The target is a NodB homology domain-containing protein from Streptomyces.

Target sequence: MALTFHGQGDPALARALLTTAEQHGARLTVLAVGTWLDEYPDLARRVLDGGHDLGNHTQRHIGINTLAEADARREITDCAERLARLTGSIGTWFRPSRAPAASPLVTRLARAAGYPHVLSYDVDSLDYTRPGAAAVTRRVLAGVRNGSVVSLHFGYPDTVAALPDVLTELGRRGLRAVTTTELLS

Starting minibinder sequence: SKEFEKLYEEYSKILEEYEKKAKEILRKARELGIIDEKGTRKFLDELFILSRELEKNLKKIKDKELKEKYISLADRAFDVIEEMTKLVPEHF

Here is the predicted structure of the unmutated complex.
């Protein structure tokens, strides 16, 4: 199964999640917002150094499905440029901002930019609603199955607090948190 | 206890009204192409408050069967939240 995180928010919370995952032998997927990489460029290498996936979550995290074609293209390619400059790779995965799925236009633009597949998810943690760590844990664990892709977010203390219990219970169930590339290869 | 059982009934009634409101919002979006973004965001704030109150009380409940009832309400509230955020997807 894959735990996927939108890369945003306080870098201390991001580092805490990465460290926790590594301490449990887990690997994550981080879909980075380009402006977050502009603010905290060291985090791109930090993600890769931990053996995690690093991917594209648009440049500015605005409603990409509502943009004109040229503006939507720039959201994808500007973030890809940051990833390439900071790490030498654009990553494998793209997820559209502010939408549960990419429009046909955004899917085509992502493919043209070098992302043959738009990454979706089957479990929404709802961590951004700030329901408390126990609620985040319960929602993730109730929804996960072998092969699940979970949507989570950096920048939320509830997510940081939930991750140890999530990883412990996944281990008890015989499920491993792997990169999306390992899961879908 | 009896206090949490009475609160369960009150929360259940509130959630039923919220589910009805959500169905109407979704009907307007799907059938008429109408989305009141400000109204939907205000409704999400109400749903977040309910969700957090359910979770707060859930932590205090010892009785297994009553705890499961509260979990069911909390999960139904999350289902409504998920559907509403698809209409105003600021957090994706």
């Amino acid at each position: 199964m894959a735990l996927t995180f939108h890369g945003q928010g306080d870098p201390a919370l991001a580092r805490a999640l990465l460290t926790t995952a590594e301490q449990h032998g887990a690997r994550l997927t981080v879909l980075a917002v380009g402006t977050w990489l502009d603010e905290y460029p060291d985090l791109a290498r930090r993600v890769l150094d931990g053996g995690h996936d690093l991917g594209n979550h648009t440049q500015r995290h605005i409603g990409i499905n509502t943009l004109a074609e040229a503006d939507a293209r720039r959201e994808i390619t500007d973030c890809a440029e940051r990833l390439a400059r900071l790490t030498g790779s654009i990553g494998t995965w793209f997820r559209p901002s502010r939408a549960p799925a990419a429009s046909p236009l955004v899917t085509r633009l992502a493919r043209a930019a070098g992302y043959p597949h738009v990454l979706s998810y089957d479990v929404d943690s709802l961590d951004y609603t700030r329901p408390g760590a126990a609620a985040v844990t319960r929602r993730v664990l109730a929804g996960v199955r072998n092969g699940s892709v979970v949507s989570l977010h950096f920048g939320y203390p509830d997510t940081v607090a939930a991750l140890p219990d999530v990883l412990t219970e996944l281990g008890r169930r015989g499920l491993r948190a792997v990169t999306t590339t390992e899961l879908l290869s | 206890s009896k206090e949490f059982e009475k609160l369960y009934e009150e929360y259940s009634k509130i959630l039923e009204e919220y589910e009805k409101k959500a169905k109407e919002i979704l009907r307007k979006a799907r059938e008429l192409g109408i989305i009141d973004e400000k109204g939907t965001r205000k409704f999400l704030d109400e749903l977040f408050i309910l969700s957090r109150e359910l979770e707060k009380n859930l932590k205090k409940i010892k009785d297994k069967e009553l705890k499961e009832k509260y979990i069911s309400l909390a999960d139904r509230a999350f289902d409504v939240i998920e559907e509403m955020t698809k209409l105003v997807p600021e957090h994706f």

Nothing here was measured experimentally; the structures and the effects on binding are all computational predictions.

The first variant, S51→Q in the binder's second helix, is expected to enhance affinity greatly. Serine only grazes target P131, while the longer glutamine also comes within reach of target R138. These contacts are light, and the salt bridge from binder D79 to target R139 is lost, so the contacts do not explain a gain this large. The variant becomes the parent sequence, the design on which further replacements are made.

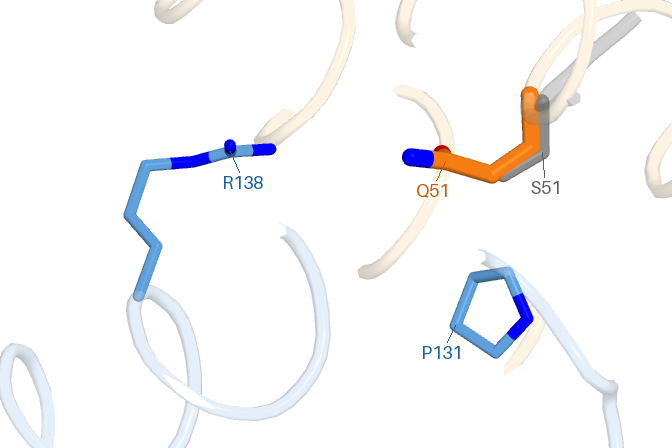
S51→Q beside target P131 and R138, with the old side chain in gray, the new one in orange and target residues in blue. These views use one predicted model apiece and draw its polar contacts as dashes; the text follows the consensus of the predictions, so the two can differ.

Next door, R52→Q is expected to reduce affinity. Both side chains hydrogen-bond to the backbone of target T129 and R130, and the variant even restores the salt bridge of binder D79. Arginine's charged guanidinium may simply be a better partner for backbone carbonyls than a neutral amide. R52 stays.

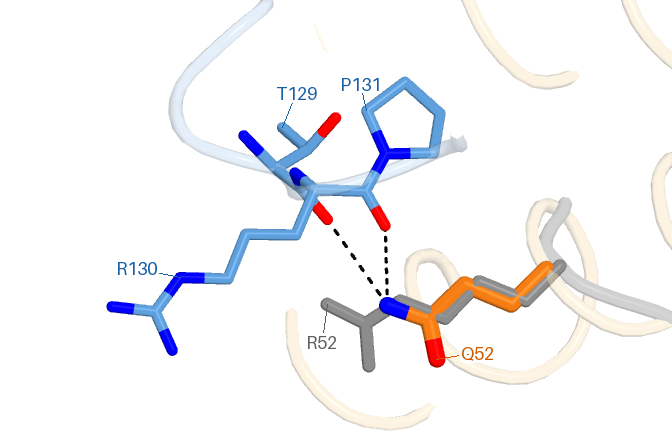
R52→Q with target T129, R130 and P131.

For P89→L, in the binder's C-terminal loop, the prediction is a large reduction in affinity. Proline rests against target R98 and A99, whereas leucine keeps only R98. Although binder D79 regains its salt bridge, binder R52 and T85 lose their hydrogen bonds to target R130 and Y128, respectively, and binder E82 leaves target L126. Proline restricts the backbone, so it plausibly holds the tail in a shape that suits the rest of the interface. It is retained.

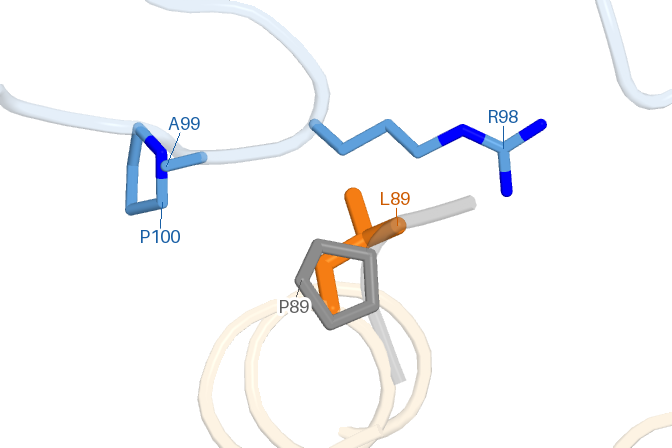
P89→L with target R98, A99 and P100.

The charge reversal E53→K in helix 2 is expected to leave affinity about the same. Neither side chain makes a lasting contact with the target, which probably explains why the sign of the charge matters so little. The parent sequence keeps E53.

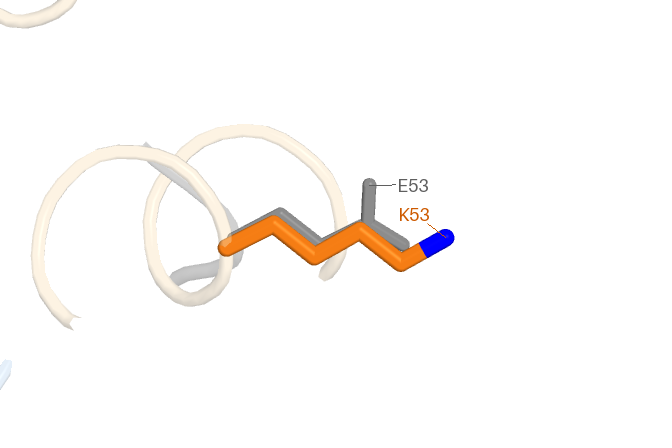
E53→K, with no target residue near enough to show.

In helix 3, T85→F is expected to reduce affinity sharply. Threonine both lies against target Y128 and hydrogen-bonds to it. Phenylalanine touches target Y128 and T129 but has no hydroxyl for that bond. Binder R52 also loses its bond to the backbone of target R130, while the salt bridge of binder D79 returns. The ring may be too bulky to sit here without disturbing the fit against this target loop, and the replacement is dropped.

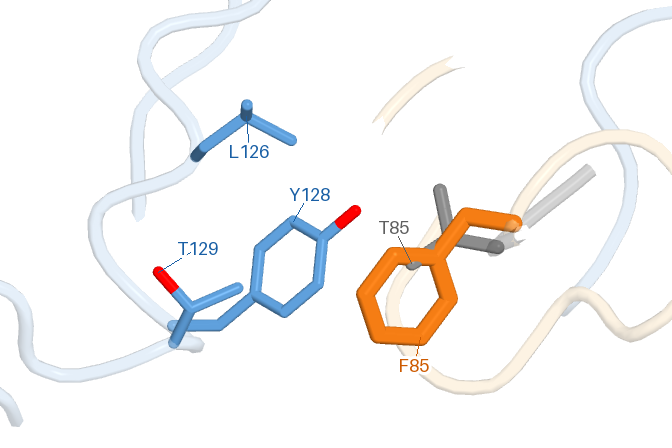
T85→F with target L126, Y128 and T129.

Little change in affinity is predicted for Y18→F in helix 1. With or without its hydroxyl, the ring has no persistent contact with the target, and the parent sequence remains as it is.

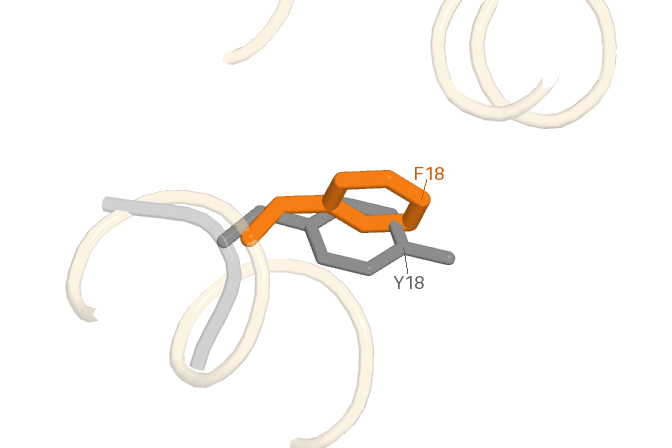
Y18→F, with no target residue in drawing range.

At the binder's C-terminus, F92→V is also expected to be roughly neutral for affinity. Phenylalanine lies against target R98, A99 and P100, while its backbone hydrogen-bonds to target H57, H61 and the backbone of R98. Valine keeps the bonds to H61 and R98 and meets target Y121 instead. Elsewhere, the backbone of binder E90 gains a bond to target R98, and binder I81 takes over from E82 against target L126. The tail seems able to trade one set of contacts for another. F92 is kept.

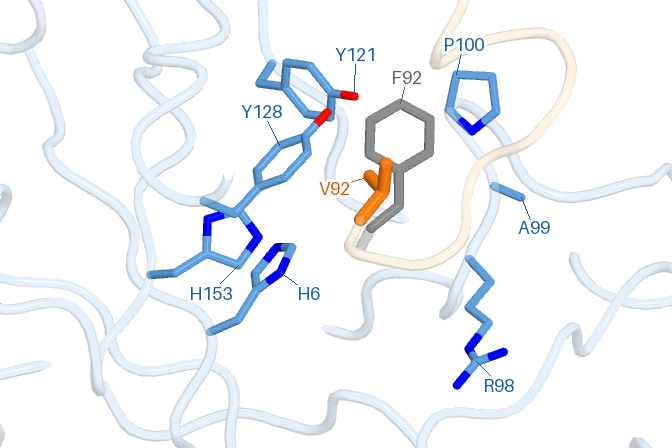
F92→V among target H6, R98, A99, P100, Y121, Y128 and H153.

The replacement E82→G in helix 3 is expected to enhance affinity. Glutamate contacts target L126 and forms a salt bridge with target R139, but it also sits close to the like charge of target D124. Glycine only brushes L126. With the side chain gone, binder D79 pairs with R139 again, and binder Q51 settles against target P131 and hydrogen-bonds to its backbone. In exchange, binder T85 loses its hold on target Y128, and binder R52 its bond to target R130. Relief of the repulsion from D124, with another carboxylate available for R139, is a reasonable reading of the net gain. G82 joins Q51 in the parent sequence.

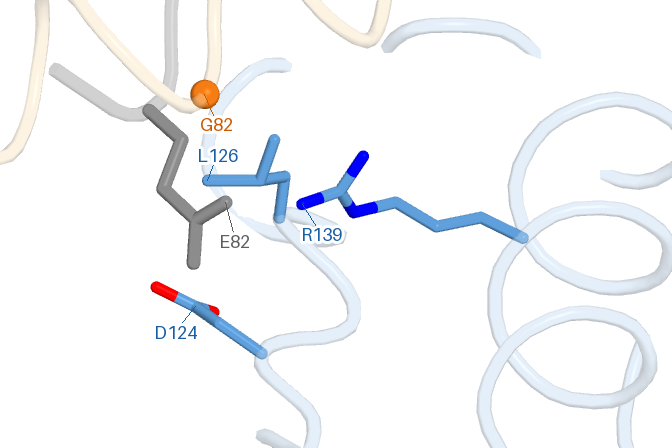
E82→G with target D124, L126 and R139.

One turn back along that helix, F78→A is expected to reduce affinity substantially. The phenyl ring nestles among target L126, P131, A135 and R139, whereas alanine makes only glancing contact with L126 and R139. Binder Q51 also loses its hydrogen bond to target P131, although binder T85 recovers its bond to target Y128. A methyl group most likely leaves this largely nonpolar patch underfilled, so F78 remains.

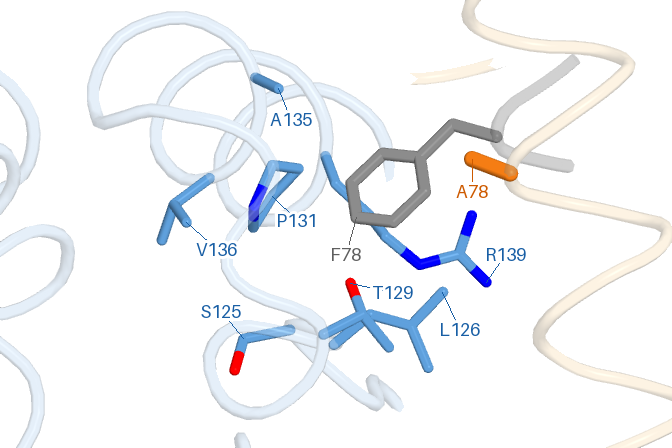
F78→A with target S125, L126, T129, P131, A135, V136 and R139.

Enhanced affinity is predicted for F48→I in helix 2. Both residues lean on target T129, and the visible difference lies one turn away, where binder R52 recovers its hydrogen bond to the backbone of target R130. The smaller aliphatic side chain may let the helix seat better against this loop. The parent sequence now carries I48, Q51 and G82.

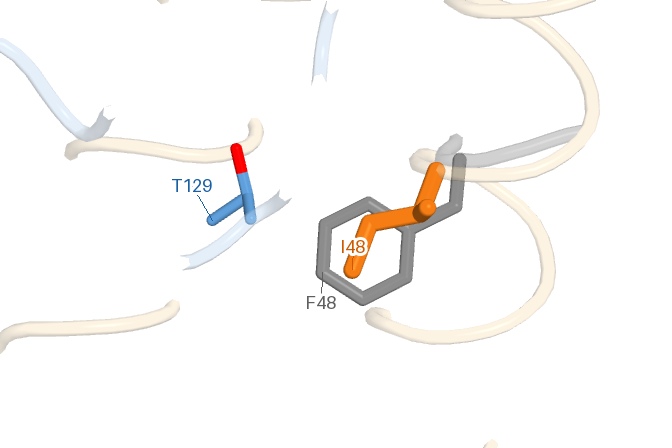
F48→I beside target T129.

The L58→I variant is expected to have much the same affinity as the parent sequence. It moves a branch point in a helix 2 side chain that does not steadily engage the target in either form, and it is not carried forward.

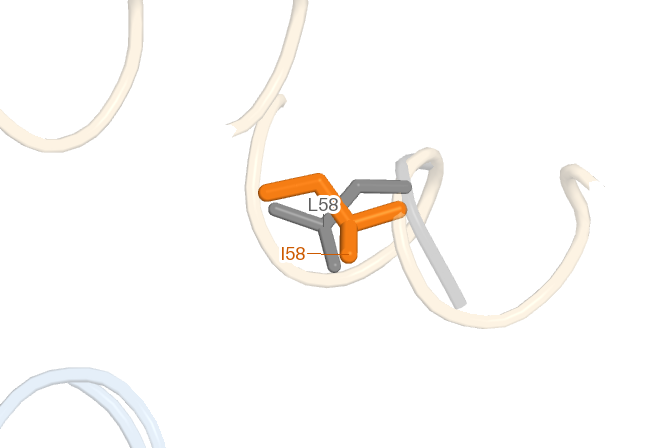
L58→I, with no target residue close enough to appear.

The same replacement a turn earlier, L54→I, leaves predicted affinity essentially unchanged too. Neither isomer has a consistent partner on the target, and L54 stays.

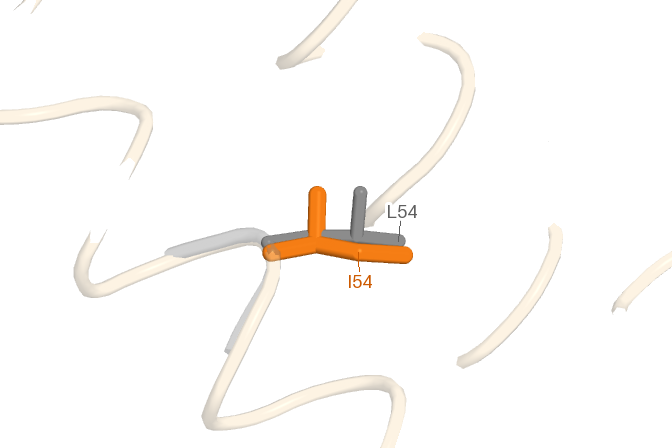
L54→I, with no target residue near enough to draw.

With E55→L, a large reduction in affinity is expected. Glutamate lies against target A135 and forms a salt bridge with target R138. Leucine gives up both and touches target P131 instead. Binder Q51 and R52 also lose their hydrogen bonds to the target backbone at T129, R130 and P131. This suggests that the charge pair helps position helix 2 so that its neighbors can bond, a job a hydrocarbon side chain cannot do in the same way. E55 is retained.

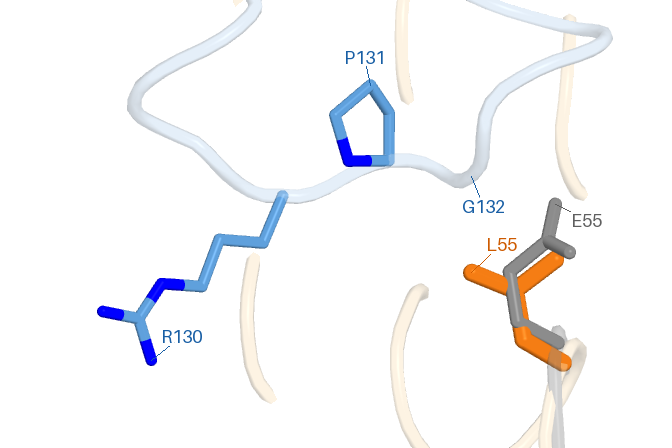
E55→L with target R130, P131 and G132, the old binder superimposed on the new pose.

Back at the C-terminus, F92→Y is expected to make no appreciable difference to affinity. In the current parent sequence, phenylalanine rests on target Y128. Tyrosine lies against target R98, A99 and P100, with its backbone bonded to target H57, H61 and R98, while binder E90 loses its bond to R98. Phenylalanine makes these same contacts in the starting design, so they do not require the hydroxyl. As with valine, the tail appears to have alternative arrangements of similar worth, and F92 stays.

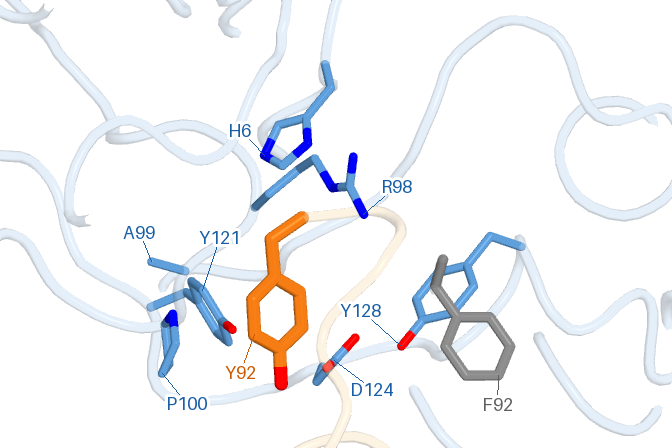
F92→Y among target H6, R98, A99, P100, Y121, D124 and Y128, the old binder superimposed on the new pose.

The replacement I48→H is expected to reduce affinity. Histidine still contacts target T129, but binder E55 loses its contact with target A135. Since phenylalanine and histidine both fare worse than isoleucine, the position probably suits a compact aliphatic group better than a flat ring, and histidine's polarity may add to the cost. I48 is kept.

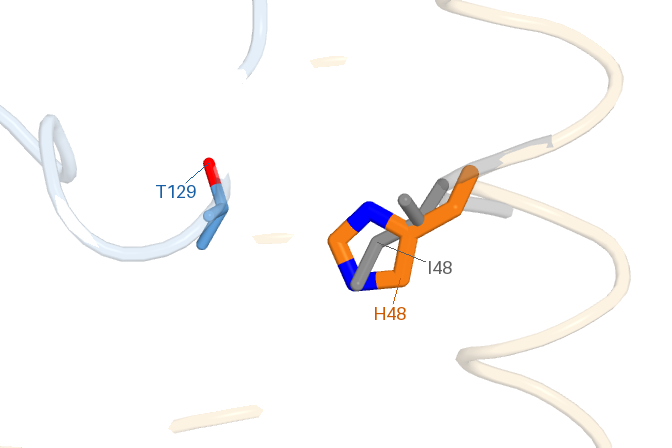
I48→H beside target T129.

The best design of the series combines F48→I, S51→Q and E82→G. Its interface is modelled with confidence, and its predicted affinity is far better than that of the starting design.

Final sequence: SKEFEKLYEEYSKILEEYEKKAKEILRKARELGIIDEKGTRKFLDELIILQRELEKNLKKIKDKELKEKYISLADRAFDVIGEMTKLVPEHF

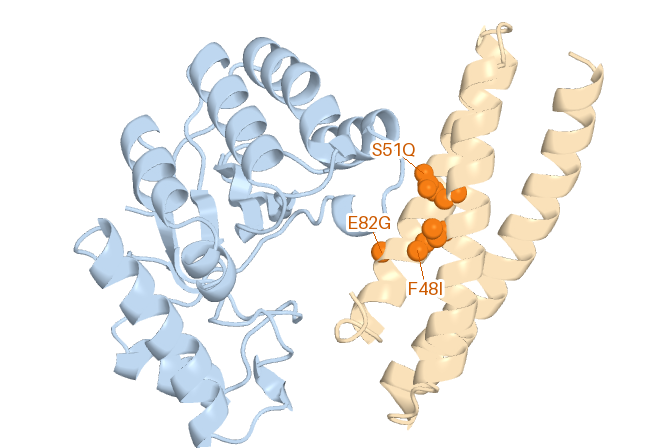
The whole final complex, with the target in pale blue, the binder in pale orange and the side chains that differ from the start as orange spheres.

The predictions favor a binder whose second and third helices grip the target from L126 to R139. At the center, binder position 78 calls for a large hydrophobic side chain such as phenylalanine to cover target L126, P131 and A135. Carboxylates meet the target's arginines: binder E55 and D75 pair with R138, which binder I71 also contacts, and binder D79 pairs with R139. That last bridge appears in better and worse variants alike, so it is a poor guide on its own. Along the target loop from T129 to P131, the models prefer isoleucine at binder position 48 and long hydrogen-bond donors nearby, glutamine at 51 and arginine at 52. Toward the binder's tail they favor the small threonine at 85, beside target Y128, and proline at 89.

The things to avoid in the binder, by these predictions, are an acid at 82 near target D124, a ring at 48 or 85, a very small residue at 78, loss of the charge at 52 or 55, and leucine in place of the proline at 89. The replacements tried at 18, 53, 54 and 58, which lack steady target contacts, hardly move predicted affinity. Nor do those at 92, even though that residue touches the target.